# Mutating a minibinder against CutA

The target is the divalent-cation tolerance protein CutA from Thiotrichaceae.

Target sequence: MNDTLLVVTTVPEQQIARNLAKAVLAENLAAYISIIPHAASIYKWQQDICETDEYLLLIKTQQSCYSRLQTFIRANRRYKRPNVIALPTTQGLPAYLGWIKESTQA

Starting binder sequence: SREELRRIVRELRRAIREVYKDNRDKLSEPAAEYLFVILISLAKDKMDEMEEKGEEFDEKKILKVVYKDVDHDIAKEVVRKFLEEINQ

A model of the two together, with the target as the first chain:
């Protein structure tokens, strides 16, 4: 059983996405972040179907980092619906999982 | 206005740099830059809201909302110091 997490979130602006990624890497809260532009986010809000273009972040980290990572993601309370979830991993290349653990040592 | 926002940006950048120097073991430089970007985004959003309503520029009102809406202790400290300087 490994403690590696894939954390998924979106942000509305490229500058925010890039600065968040660099911040969490520098804080040893993540090992690797992929930023995917042009994510169409479609959802209901107050009985309306909303659609927006966002930046999707795929963040590789471990269980012990999640609480502090979430703090950085949620720093802007005006985004009242932060969309952040963590997915556990069940398998991965052992060396890669080890590298993620080493890269996220506080 | 754009000029008024630029003043807030300059003062917030100066303030975050000073707080970073005082908290060098608690916050990396990239993390400080991220928090700066969040503070500016919050300030711009409040300014745009006020302009849409026809309200005049009010730096203190803007910064009070930024203080309330940023969810990070060091970033809150930056805004709090700026608010105290305005009140002096």
């Amino acid at each position: 059983m490994n403690d590696t997490l894939l954390v998924v979130t979106t942000v509305p602006e490229q500058q925010i996405a890039r600065n968040l990624a660099k911040a969490v890497l520098a804080e040893n809260l993540a090992a690797y972040i992929s930023i995917i532009p042009h994510a169409a986010s479609i959802y209901k809000w107050q009985q309306d179907i909303c659609e927006t273009d966002e930046y999707l972040l795929l963040i590789k980290t471990q269980q012990s980092c999640y609480s502090r990572l979430q703090t950085f993601i949620r720093a802007n309370r005006r985004y009242k619906r932060p969309n952040v979830i963590a997915l556990p991993t069940t398998q991965g290349l052992p060396a890669y999982l080890g590298w993620i653990k080493e890269s996220t040592q506080a | 206005s754009r000029e008024e926002l630029r003043r807030i940006v300059r003062e917030l950048r100066r303030a975050i740099r000073e707080v970073y120097k005082d908290n060098r073991d608690k916050l990396s430089e990239p993390a400080a830059e991220y928090l700066f970007v969040i503070l500016i985004s919050l300030a711009k959003d409040k300014m745009d809201e006020m302009e849409e309503k026809g309200e005049e520029f009010d730096e203190k009102k803007i910064l009070k909302v930024v203080y309330k809406d940023v969810d990070h202790d060091i970033a809150k400290e930056v805004v709090r110091k700026f608010l105290e300087e305005i009140n002096q």

All structures and changes in binding described here come from computation, not from measurement.

## I38K and L42Q

On the binder's second helix, I38 rests against the target's A75 and N76, and L42 against its N76 and R78. What happens if I38K and L42Q make both positions polar?

Predicted binding is far weaker, and the starting design remains the parent, the one on which further mutations are made. The mutant cannot be placed reliably on the target. This stretch of helix may need nonpolar side chains, even beside polar target residues.

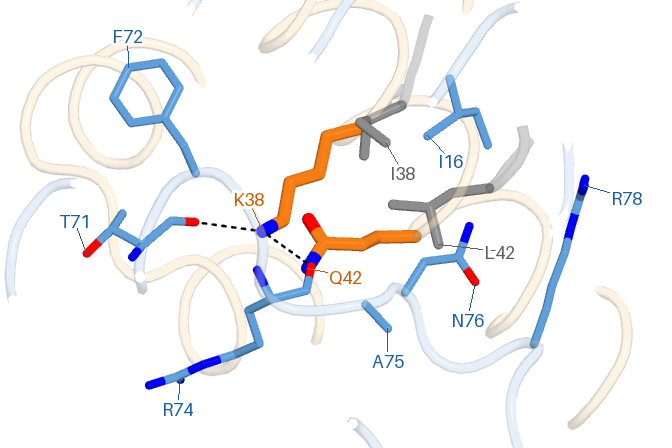
I38K and L42Q, with old side chains in gray, new ones in orange and target residues, including A75, N76 and R78, in blue. Throughout, dashed lines are the polar contacts of just the one model drawn; a bond that most other predictions lack is treated as absent in the text.

## I38V and V65T

Suppose I38V shortens the side chain that meets the target's A75 and N76, while V65T alters a third-helix position with no lasting target contact. Which way does the prediction move?

This design comes out ahead in the prediction and becomes the parent. V38 still lies against N76 but no longer against A75. A smaller branched hydrocarbon may fit more comfortably here, although V65T could share the credit.

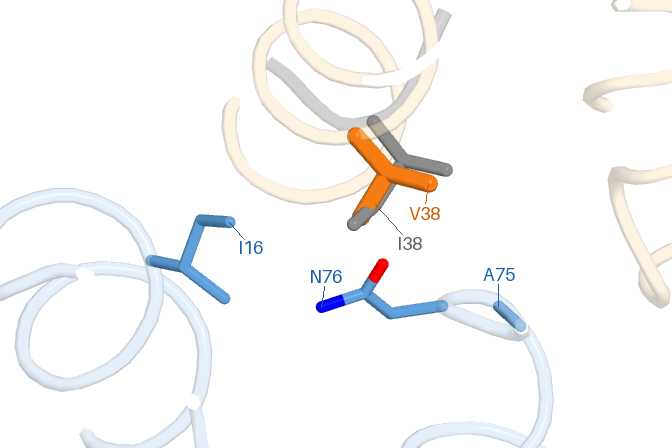
I38V beside the target's I16, A75 and N76.

## K26Y and V38T

The binder's loop residue K26 grazes the target's E27, and its V38 meets the target's N76. How does a design with K26Y and V38T fare?

It is strongly disfavored by the calculation. Y26 brushes the target's E27 and R68, and T38 still meets N76, so the contacts do not explain the drop. Threonine has roughly valine's shape, and its hydroxyl may be costly to bury, but the new tyrosine could also be responsible.

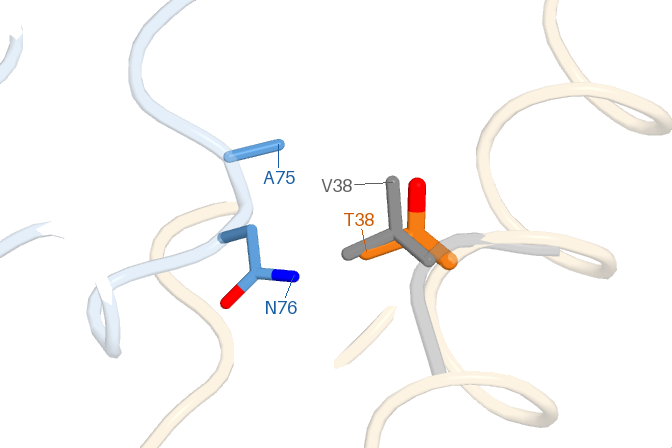
V38T with the target's A75 and N76.

## Y34M and V38N

Y34, on the binder's second helix, lies among the target's N19, L20, A23 and F72 and hydrogen-bonds to the backbone of F72. What follows from Y34M, together with V38N opposite the target's N76?

Computed binding goes down sharply, and no trustworthy arrangement of the complex emerges. Methionine lacks tyrosine's ring and hydroxyl, while asparagine puts an amide where there was hydrocarbon. Either change could unsettle the middle of the interface.

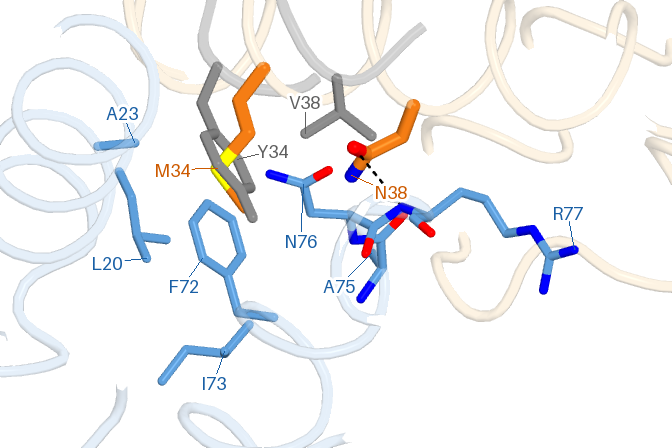
Y34M and V38N among target residues including L20, A23, F72 and N76.

## A15L and K64E

Neither A15 on the binder's first helix nor K64 on its third keeps in contact with the target. Do the added bulk of A15L and the charge reversal of K64E matter?

Predicted binding is essentially unchanged, and the parent is kept. The new residues also make no lasting contact, which probably explains why they are tolerated.

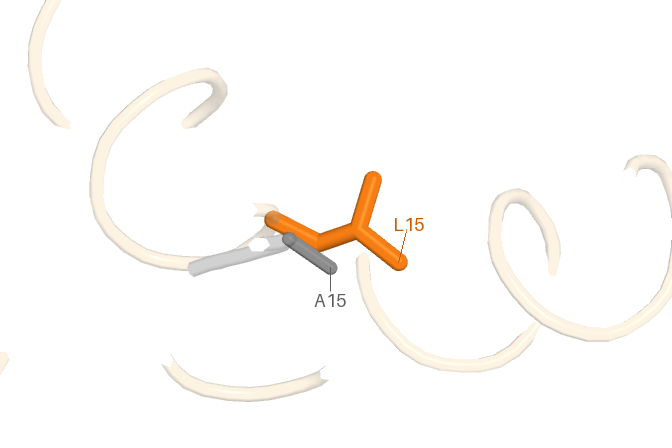
A15L, with no target residue near enough to draw.

## V38A and D71F

In the parent, the binder's loop residue D71 lies against the target's R74 and R77, forms a salt bridge with R74, and shares a backbone hydrogen bond with A75. What if D71F puts a ring there, while V38A trims the side chain facing the target's N76?

The design comes out far behind in the prediction, with no dependable bound structure. Phenylalanine cannot supply a negative charge beside the arginines, and alanine may be too short to reach N76. Either loss is a plausible cause.

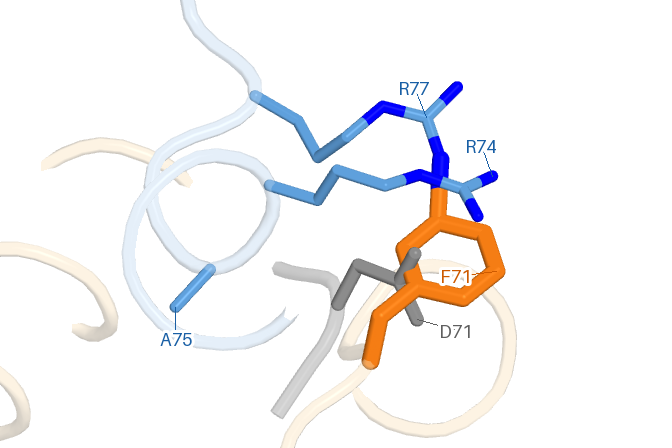
D71F near the target's R74, A75 and R77.

## V37M and H72Y

V37 on the binder's second helix sits against the target's Q15 and I16, while the binder's loop residue H72 skims the target's T71, F72 and A75. What do the larger side chains of V37M and H72Y bring?

Predicted binding is much weaker. M37 touches Q15 but not I16, and Y72 has no persistent contact, although the binder's L42 now reaches the target's R77. Compact valine may fit against I16 better than methionine does, but the loop mutation could matter too.

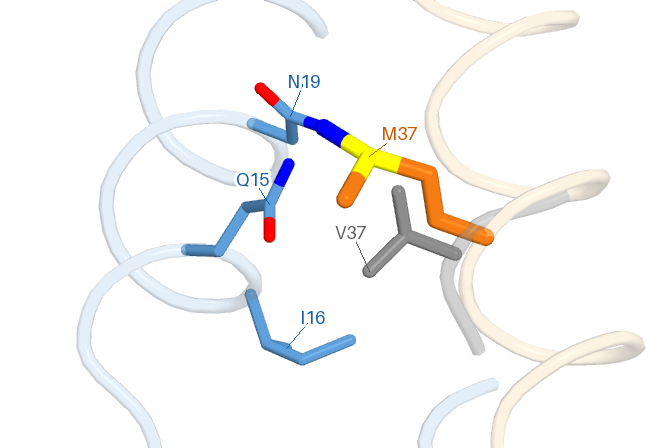
V37M facing the target's Q15, I16 and N19.

## I62V and E85K

I62V removes a methyl group from the binder's third helix, and E85K reverses a charge on its fourth. Neither original residue steadily touches the target, so what should we expect?

Computed binding stays about level, and neither mutation is carried forward. V62 and K85 remain off the interface, and the fold apparently accommodates both.

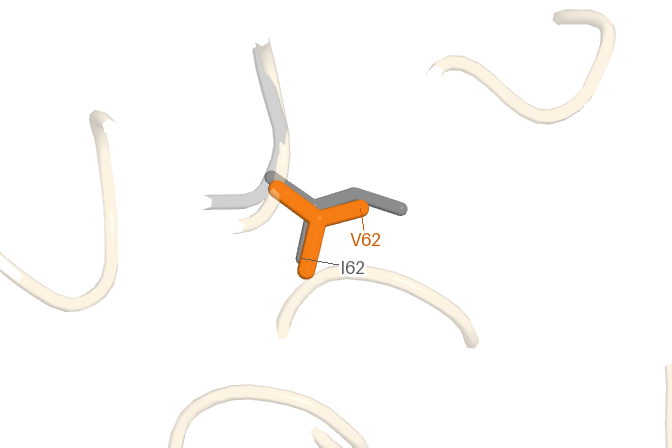
I62V, with no target residue within drawing distance.

## Y34F and K68L

Y34F removes the hydroxyl from the binder ring that contacts the target's N19, L20, A23 and F72. K68L changes a third-helix residue with no regular target partner. How does the pair compare with the parent?

The calculation disfavors it. F34 keeps the same neighbors but loses the hydrogen bond to the backbone of F72, while the backbone of L68 gains one to the target's R77. The tyrosine hydroxyl therefore seems useful, though its removal is not tested alone.

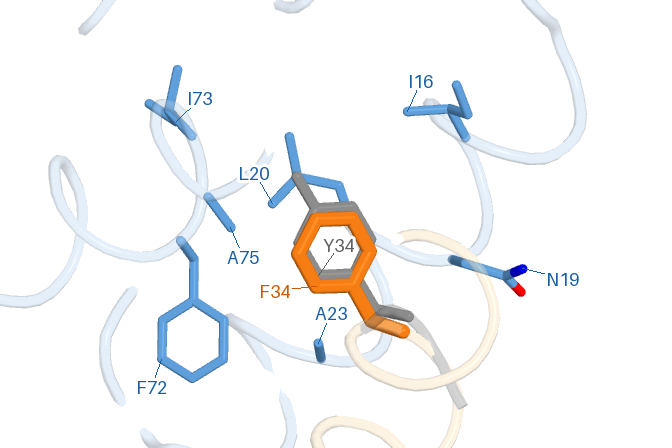
Y34F amid target residues including N19, L20, A23 and F72.

## E33N and D71M

E33 on the binder's second helix just brushes the target's N19, and the binder's D71 engages the target's R74, A75 and R77. What is the effect of removing both negative charges with E33N and D71M?

Computed binding goes down. N33 still brushes N19, and M71 keeps the backbone bond to A75 while resting against A75 and R77. The salt bridge to R74 is gone, although the binder's D69 gains one with R77. An acid at position 71 may suit these arginines better, but E33N cannot be ruled out.

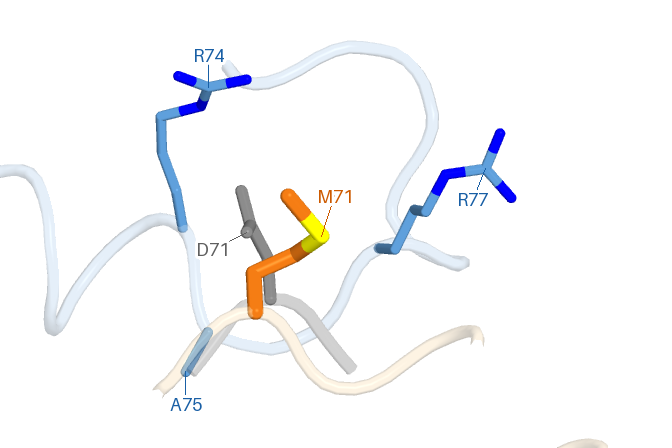
D71M alongside the target's R74, A75 and R77.

## Y34T and D69K

Y34T puts a small polar residue in place of the binder ring that spans the target's N19, L20, A23 and F72. D69K reverses a third-helix charge that lightly touches the target's A75 and R77. Where does this design land?

It lands far behind the parent in the prediction, and its placement is too uncertain to read contacts from. Threonine probably leaves much of the ring's space empty, and lysine may be repelled by the target's nearby arginines.

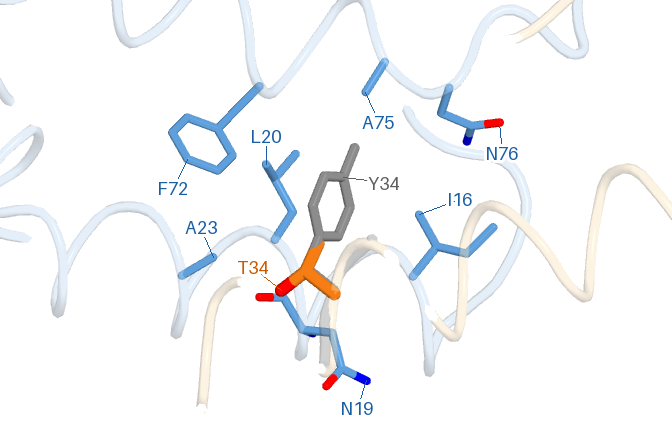
Y34T laid onto the parent's pose, with target residues including N19, L20, A23 and F72.

## A31V and K46I

On the binder's second helix, A31 touches the target's E27 and F72, while K46 has no stable partner across the interface. What comes of installing branched hydrocarbons through A31V and K46I?

Predicted binding is stronger, and this design is the new parent. V31 reaches the target's A23 as well as E27 and F72. I46 lies against the target's R78, which gains salt bridges with the binder's E49 and D69. Meanwhile, the binder's S28 gives up its hydrogen bonds to E27, and its D45 no longer rests on R78.

Valine may fill a gap beside A23, and removing lysine's positive charge may let R78 settle among the binder's acids. The contributions cannot be separated here.

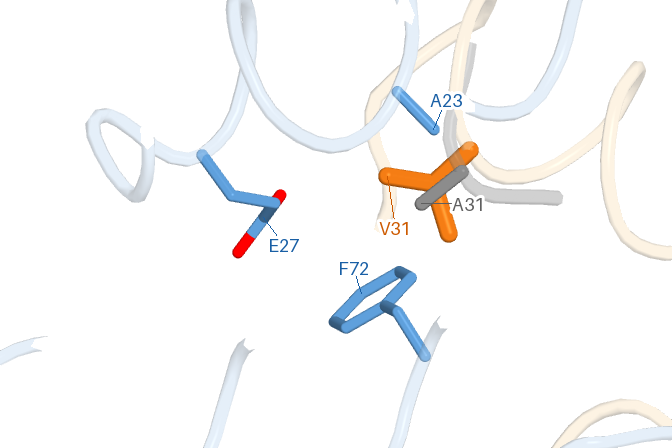
A31V next to the target's A23, E27 and F72.

## V31A and V37G

The binder's V31 now touches the target's A23, E27 and F72, and its V37 touches the target's Q15 and I16. What if V31A restores alanine while V37G removes a side chain altogether?

This design is disfavored by the calculation. A31 loses A23 and G37 holds no contact, though the binder's S28 regains its hydrogen bonds to E27 and touches the target's A26. Nonpolar packing may be worth more than those bonds, and glycine may also loosen the helix.

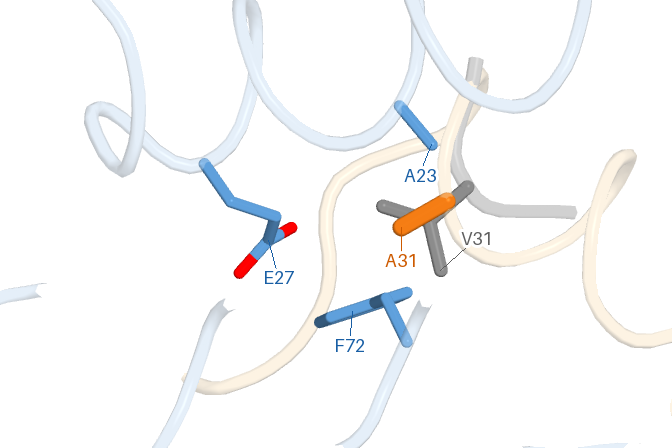
V31A with the target's A23, E27 and F72.

## V37T and D69E

In this parent, D69 lies against the target's R78, forms a salt bridge with it, and bonds backbone to backbone with R77. How does lengthening it through D69E play out, alongside V37T opposite the target's Q15 and I16?

Predicted binding is weaker. E69 preserves the aspartate's interactions, whereas T37 only skims the target's Q15, I16 and N19. That points toward poorer nonpolar packing at position 37, although glutamate's extra flexibility could also carry a cost.

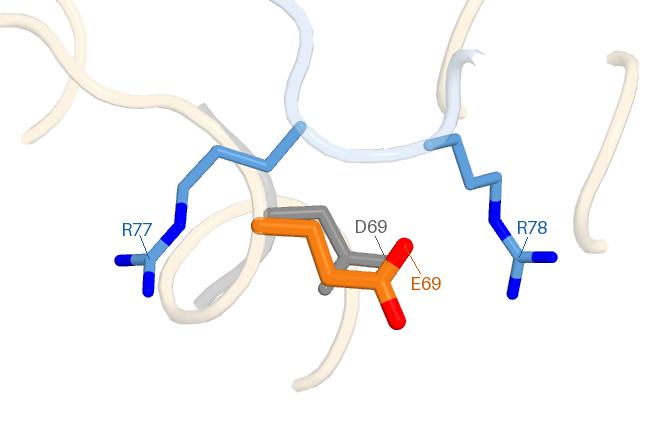
D69E beside the target's R77 and R78.

## S41N and I46A

On the binder's second helix, S41 grazes the target's E13, I16 and N76, and I46 leans on the target's R78. What results when S41N enlarges one and I46A shrinks the other?

The design comes out behind in the prediction. N41 makes fuller contact with I16, but A46 no longer reaches R78, which now touches the binder's D45. Losing hydrocarbon cover along the arginine is a likely cost, and the asparagine's own effect is unclear.

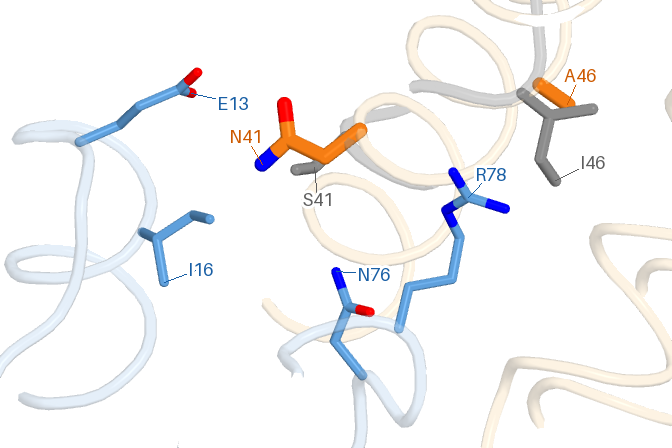
S41N and I46A with the target's E13, I16, N76 and R78.

## L42M and I86L

The binder's L42 rests against the target's N76 and R78, while I86 on its fourth helix has no sustained contact. Do the conservative mutations L42M and I86L make a difference?

Computed binding goes up, and both mutations pass into the new parent. M42 keeps the same partners, L86 stays off the interface, and the binder's V38 loses a contact with the target's A75. These contacts offer no clear explanation. Flexible methionine may follow the target's loop more closely, or I86L may act through the fold.

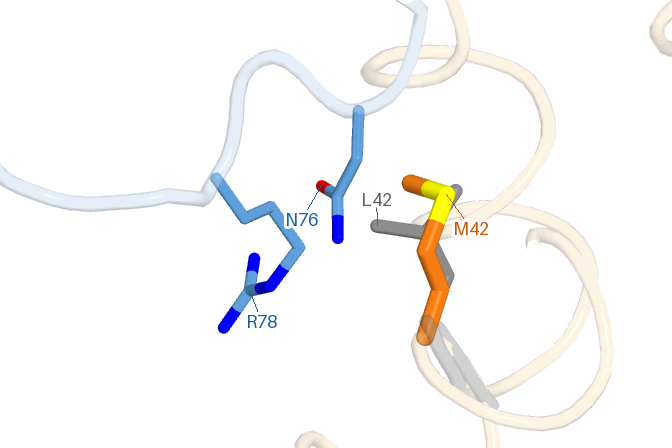
L42M against the target's N76 and R78.

## D69G and V70A

The binder's D69 holds the backbone of the target's R77 and the side chain of its R78, while V70, in the binder's adjoining loop, brushes the target's A75. What happens when D69G and V70A pare both down?

The calculation strongly disfavors this design. G69 merely grazes R77, and A70 has no lasting contact. Elsewhere, the binder's D71 loses its backbone bond to A75, and its P30 and M42 leave the target's K22 and N76, respectively. New hydrogen bonds join the binder's S28 and Y34 to the target's E27 and N76. Such scattered changes suggest that the binder shifts once this anchor is loosened.

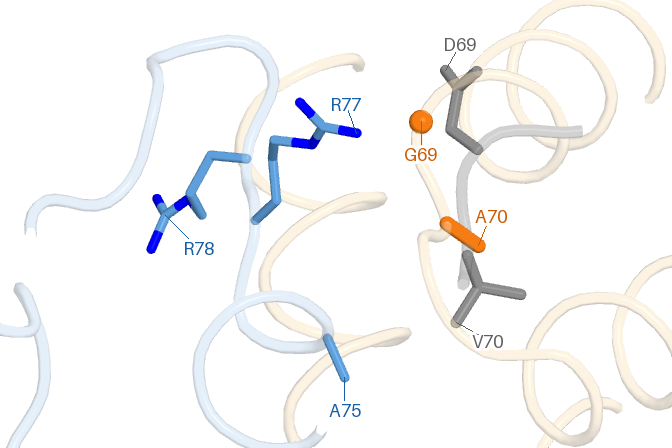
D69G and V70A near the target's A75, R77 and R78.

## P30V and E49V

P30, early in the binder's second helix, sits against the target's K22 and A26. Farther along, E49 forms a salt bridge with the target's R78. How do P30V and E49V fare together?

Predicted binding is far weaker, so the parent stands. V30 keeps proline's partners and adds the target's A23. V49 loses touch with R78, which pairs instead with the binder's D45, now clear of the like-charged target residue E13. The lost E49 bridge may be the cost, or proline may help set the start of the helix. Added contacts alone do not guarantee a better prediction.

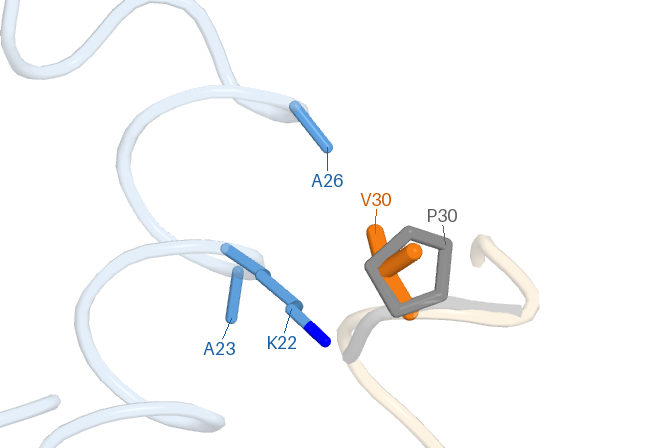
P30V beside the target's K22, A23 and A26.

## What the predictions favor against CutA

The best design carries A31V, I38V, L42M, K46I, V65T and I86L. Its predicted binding is far stronger than that of the starting design, and its interface is modelled with confidence.

Final binder sequence: SREELRRIVRELRRAIREVYKDNRDKLSEPVAEYLFVVLISMAKDIMDEMEEKGEEFDEKKILKTVYKDVDHDIAKEVVRKFLEELNQ

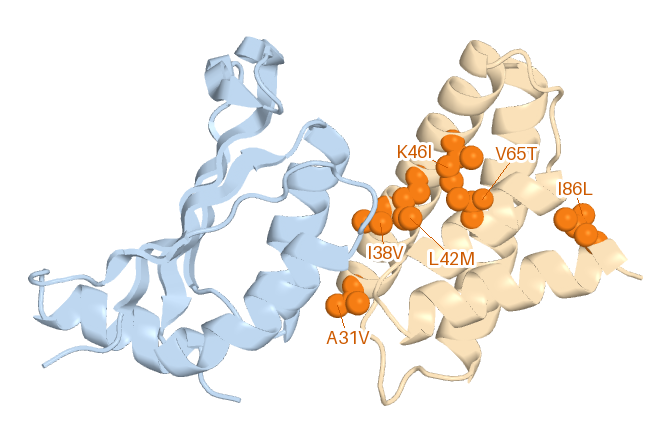
The whole final complex, with the target in pale blue, the binder in pale orange and side chains that differ from the start as orange spheres.

The binder's second helix carries most of the modelled interface. Because the mutations come in pairs, preferences at single positions remain inferences. Against the target's helices, the predictions favor tyrosine at binder position 34, with its ring among the target's N19, L20, A23 and F72 and a hydrogen bond to the F72 backbone. Around it they favor compact nonpolar residues: proline at 30 and valines at 31, 37 and 38.

Along the target's loop from N76 to R78, they favor larger nonpolar side chains on the binder, M42 and I46, with the acids E49 and D69 pairing with R78. The binder's D69 and D71 also fasten backbone to backbone with the target's R77 and A75, and its S41 hydrogen-bonds to the target's E13.

The predictions disfavor designs that replace the binder's Y34, put polar residues at 37, 38 or 42, swap V37 for methionine, or cut 31, 37, 38 or 46 back to alanine or glycine. The same goes for designs that remove the acids at 49, 69 or 71. What they favor overall is a closely fitted nonpolar helix face centered on a tyrosine, with negative charges placed beside the target's arginines.